# Side-chain swaps in a minibinder against probable thioredoxin-2

The target was probable thioredoxin-2 from the nematode group Rhabditina.

Target sequence: MQKALKLGSFFARSAISVKPTLATSKMTQLRHFSHGASVFDIDSVEDFTEKVIQSSVPVIVDFHAEWCGPCQALGPRLEEKVNGRQGSVLLAKINVDHAGELAMDYGISAVPTVFAFKNGEKISGFSGVLDDEQLDDFIEDVLAA

The starting design was a 70-residue minibinder: QSSEEILNAIERAYQEAQRINFERFIAIRDRLKAEFGDGAKEAVKALPELYNREQERIFEAHEAMREAAQ

The site lay mostly on target loops, taking in Trp67 and Cys68, Asp97, Ile108 to Val111, and Gly128 and Val129. It extended to Gly69 and Pro70 in a helix and Ser127 in a strand.

All structures and binding effects here were computed and would need experiments to confirm them. Each candidate carried one swap in the binder and was compared with the incumbent, the best design up to that point.

## Tyr14 to Thr

With Tyr14 swapped to Thr, predicted affinity was far lower than the incumbent's. Tyr14, in the binder's first helix, had hydrogen-bonded to the backbone of target Val129, and the candidate could not be placed reliably. Threonine also has a hydroxyl, but was probably too short to reach.

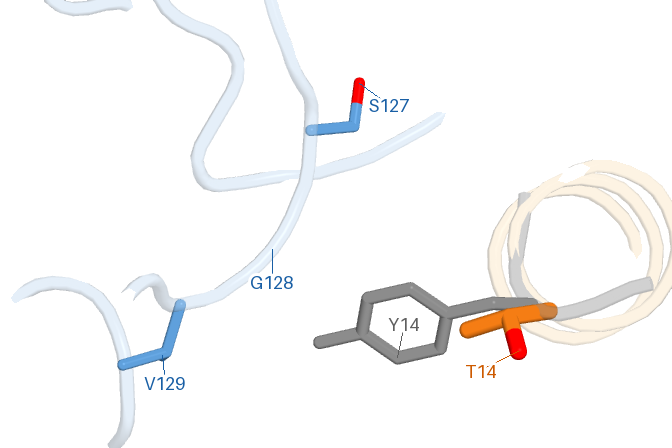
Tyr14 to Thr overlaid on the earlier pose, with the old side chain gray, the new one orange, and target Ser127, Gly128 and Val129 blue. Dashes in these pictures mark polar contacts in a single prediction; the discussion ignores those that don't recur across predictions.

## Phe25 to Met

The Phe25 to Met candidate was modelled as a far weaker binder than the incumbent. Phe25, in the first helix, had rested against target Trp67, whereas methionine gave no dependable complex. A flexible chain may have been a poor substitute for a flat ring against the indole.

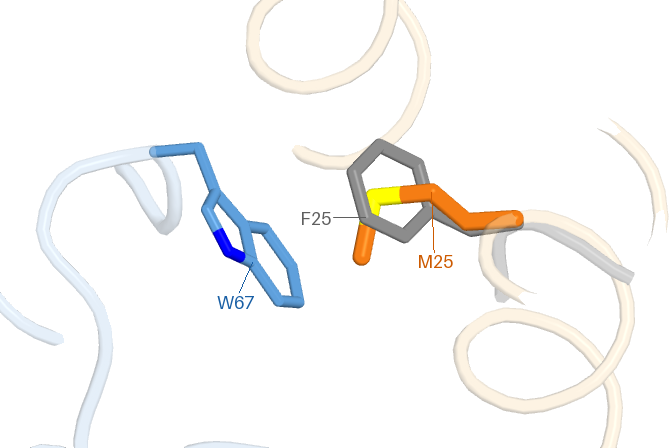
Phe25 to Met overlaid on the earlier pose, beside target Trp67.

## Asn52 to Arg

Asn52 to Arg was predicted to lower affinity sharply. From the second helix, Asn52 had hydrogen-bonded to the backbone of target Trp67 and Gly69. With arginine the binder's position became uncertain, perhaps because such a long side chain could not fit so close to the target's main chain.

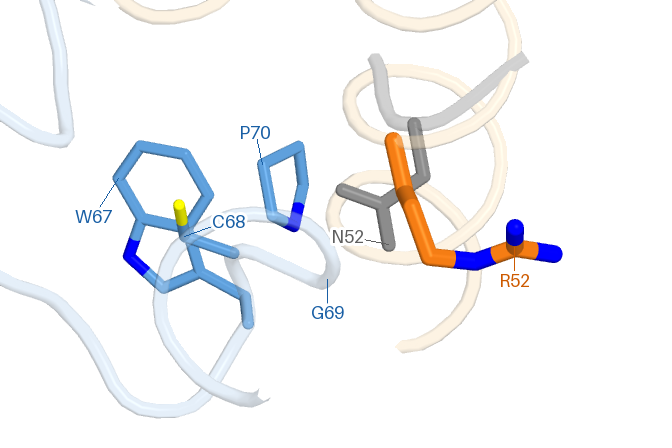
Asn52 to Arg overlaid on the earlier pose, with target Trp67 through Pro70.

## Arg19 to Tyr

Arg19 to Tyr looked like a step backward in the prediction. Arg19, in the first helix, had only grazed target Ser109, yet the candidate had no trustworthy placement. So faint a contact did not explain the loss.

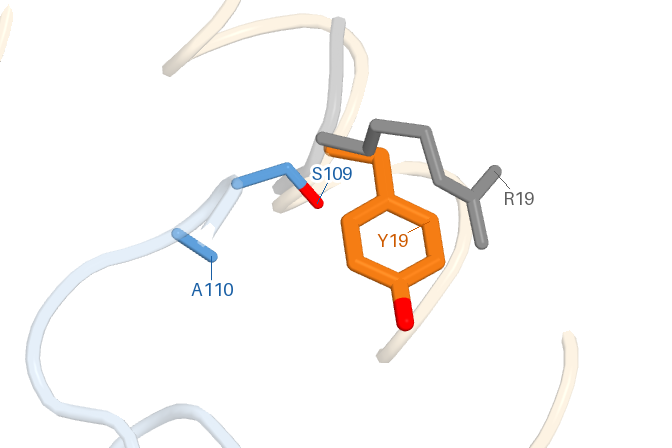
Arg19 to Tyr near target Ser109 and Ala110.

## Tyr51 to Met

Computed affinity for Tyr51 to Met fell far below the incumbent's. Tyr51, in the second helix, had lain against target Trp67 and Val111 and hydrogen-bonded to the Val111 backbone. No convincing complex emerged with methionine, which removed ring and hydroxyl together, so this candidate could not separate their roles.

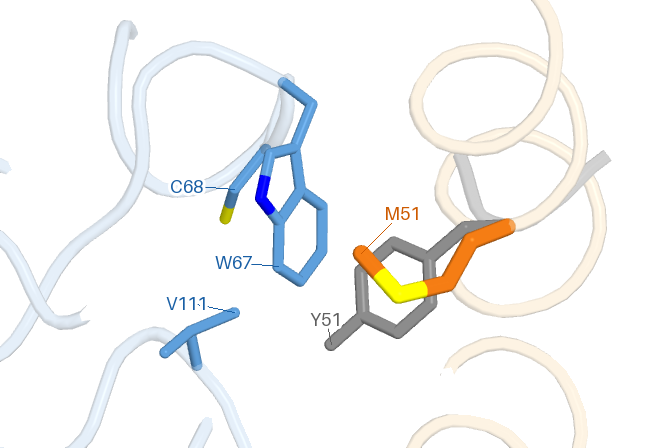
Tyr51 to Met overlaid on the earlier pose, with target Trp67, Cys68 and Val111.

## Phe22 to His

Set against the incumbent, Phe22 to His was expected to bind far more weakly. Phe22 had reached from the first helix to nestle among target Trp67, Ser109, Ala110 and Val111. Histidine left the binding mode unresolved; its smaller, polar ring probably suited this largely nonpolar patch poorly.

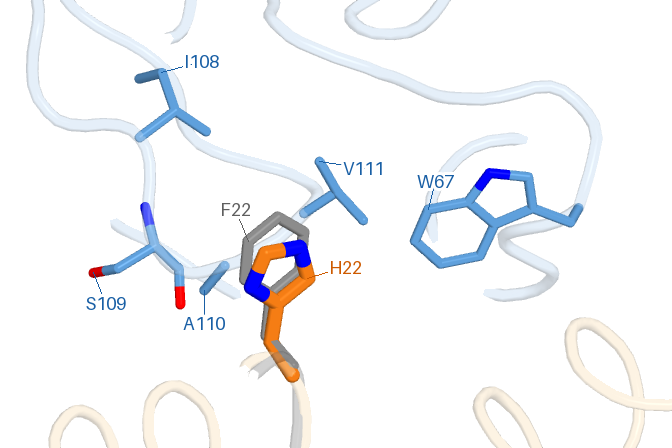
Phe22 to His overlaid on the earlier pose, with target Trp67 and Ile108 through Val111.

## Asn52 to Asp

The prediction classed Asn52 to Asp as affinity-lowering. The candidate could not be positioned with any certainty, where asparagine had bonded to the backbone of target Trp67 and Gly69. Aspartate matches it in size but is charged and cannot donate a side-chain hydrogen bond, which suggested that the amide itself mattered.

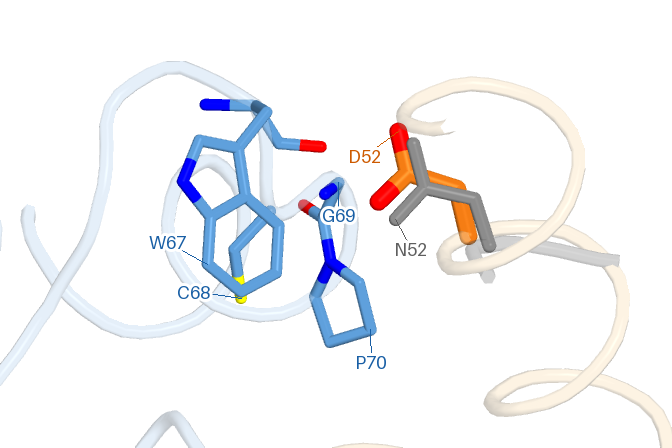
Asn52 to Asp overlaid on the earlier pose, with target Trp67 through Pro70.

## Arg29 to Pro

As modelled, Arg29 to Pro looked like a setback. Arg29, in the first helix, had formed a salt bridge with target Asp97, and no reliable arrangement was found with proline. Proline removes the charge and tends to disrupt helices, and either effect could have been responsible.

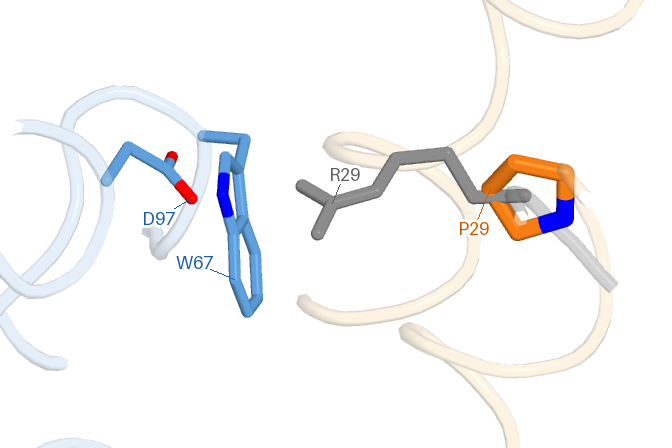
Arg29 to Pro overlaid on the earlier pose, with target Trp67 and Asp97.

## Phe59 to Glu

With Phe59 swapped to Glu, predicted affinity was higher than the incumbent's. Phe59, in the second helix, had merely brushed target Val129, whereas Glu59 settled against it. Glutamate's methylene groups may have fitted the valine better than the bulky ring did, leaving the charge facing water. This candidate became the incumbent, and Glu59 was carried forward.

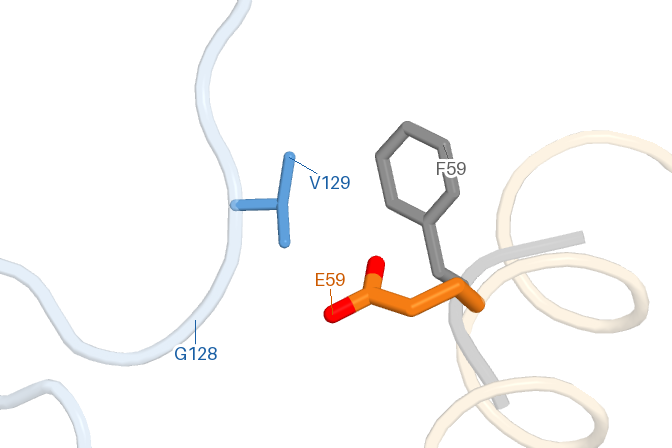
Phe59 to Glu beside target Gly128 and Val129.

## Phe25 to Tyr

The Phe25 to Tyr candidate was computed to be a far weaker binder than the new incumbent. Phenylalanine had leaned on target Trp67, but tyrosine yielded no credible placement. The only addition was a hydroxyl, so the ring tip may have lacked room or a polar partner.

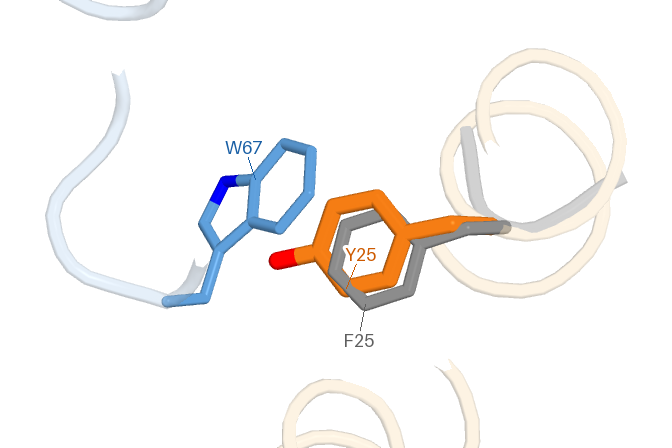
Phe25 to Tyr overlaid on the earlier pose, beside target Trp67.

## Asn52 to Lys

Asn52 to Lys was predicted to be strongly affinity-lowering. The hydrogen bonds to the backbone of target Trp67 and Gly69 disappeared, Lys52 found no lasting partner, and the binder sat differently on the target. Like arginine, lysine seemed unable to stand in for a short, neutral amide.

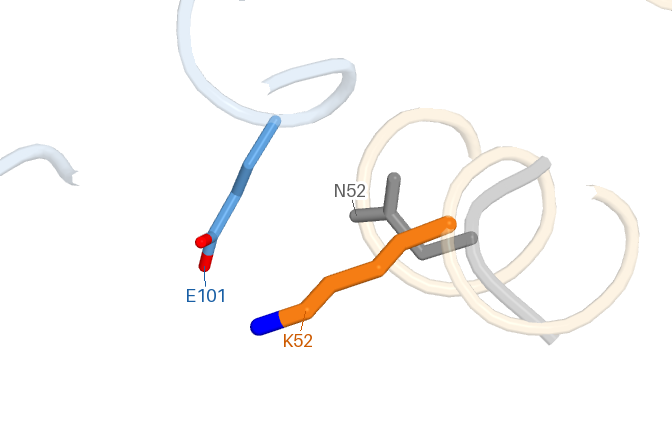
Asn52 to Lys, with the old binder overlaid on the new pose and target Glu101 drawn.

## Phe25 to His

Phe25 to His looked like a wash for predicted binding. His25 lay against target Trp67 as phenylalanine had, suggesting that a compact, flat ring sufficed here even when polar. The incumbent stayed, keeping Phe25.

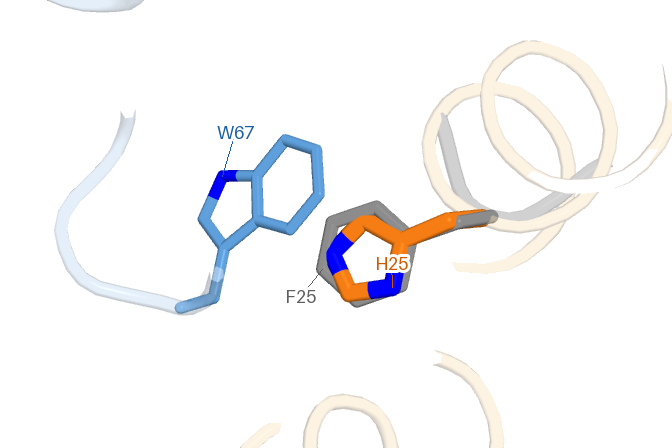
Phe25 to His beside target Trp67, with the old binder overlaid on the new pose.

## Phe22 to Ile

Modelled affinity for Phe22 to Ile was far lower than the incumbent's. The ring's fit against target Trp67 and Ser109 through Val111 gave way to an ill-defined complex. Taken with the histidine result at this position, that suggested the patch needed both the breadth and the nonpolar character of phenylalanine.

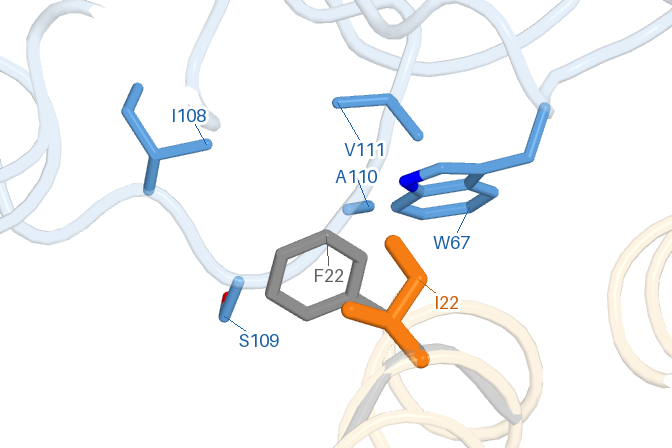
Phe22 to Ile overlaid on the earlier pose, with target Trp67 and Ile108 through Val111.

## Phe25 to Ile

Compared with the incumbent, Phe25 to Ile was a far weaker binder in the prediction. Without the ring that had met target Trp67, the binder's placement was doubtful. Branched isoleucine, like methionine, is hydrophobic but not flat, so shape appeared to count for more than greasiness.

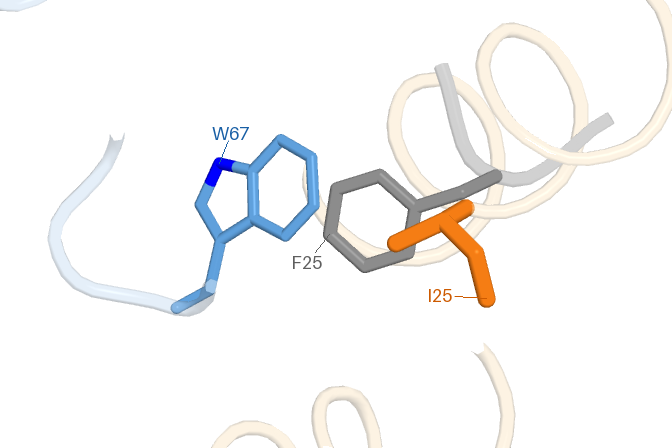
Phe25 to Ile beside target Trp67.

## Tyr51 to Trp

Tyr51 to Trp was computed to enhance affinity. Trp51 kept the packing against target Trp67 and Val111 and also reached Cys68. The hydrogen bond to the Val111 backbone was lost, as was the contact between binder Gln55 and target Pro70. The broader ring apparently outweighed both losses, which also pointed to missing aromatic surface as methionine's problem here. This candidate became the incumbent, carrying Trp51 and Glu59.

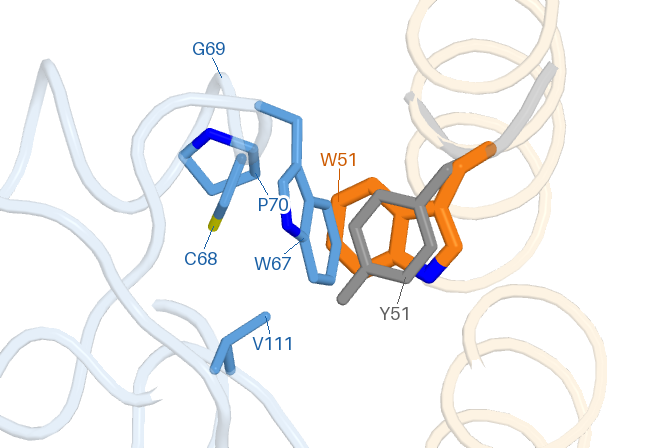
Tyr51 to Trp near target Trp67 through Pro70 and Val111, with the old binder overlaid on the new pose.

## Tyr14 to Phe

Tyr14 to Phe looked like a step down in predicted binding. Without the hydroxyl, the hydrogen bond to the backbone of target Val129 vanished, and the ring only skimmed target Ser127. Binder Glu59 also lost its contact with Val129. Together with the threonine result, this implied that the position needed a hydroxyl held at tyrosine's reach. The incumbent stayed.

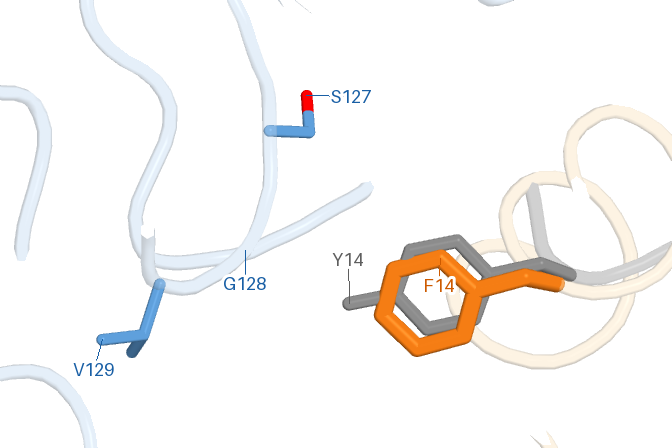
Tyr14 to Phe near target Ser127, Gly128 and Val129.

## The resulting design

The best design combined Phe59 to Glu with Tyr51 to Trp. It was predicted to bind far better than the starting design, and its interface was modelled with confidence.

Final sequence: QSSEEILNAIERAYQEAQRINFERFIAIRDRLKAEFGDGAKEAVKALPELWNREQERIEEAHEAMREAAQ

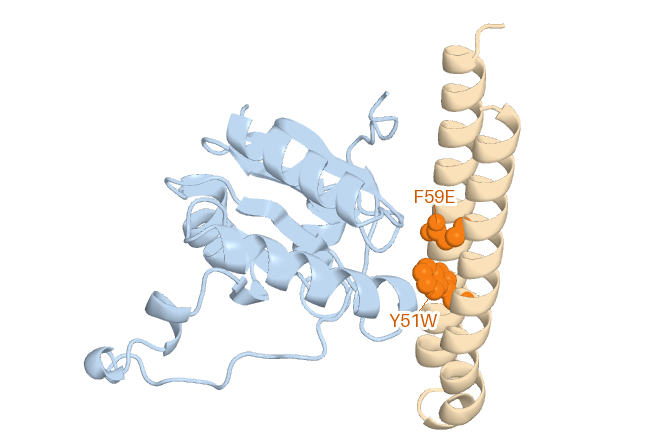
The whole final complex, with the target pale blue, the binder pale orange, and the changed side chains Trp51 and Glu59 as orange spheres.

## What the target wanted from a binder

The predictions favored surrounding target Trp67 with binder Phe22, Phe25, Pro48 and Trp51. Position 22 did best with phenylalanine, position 25 with a compact ring (phenylalanine or histidine), and position 51 with the broad ring of tryptophan. Pro48 was never varied.

Around that core, they favored binder Tyr14 bonding to the backbone of target Val129, binder Asn52 bonding to that of target Trp67 and Gly69, and binder Glu59 resting on target Val129. Binder Arg29 remained paired with target Asp97, although proline, the only alternative tried, left the value of that charge uncertain.

They disfavored methionine or isoleucine in place of the core rings wherever tried, histidine at 22, tyrosine at 25, either charge at 52, and loss of reach or hydroxyl at 14. Proline at 29 and tyrosine at 19 were also predicted to weaken binding.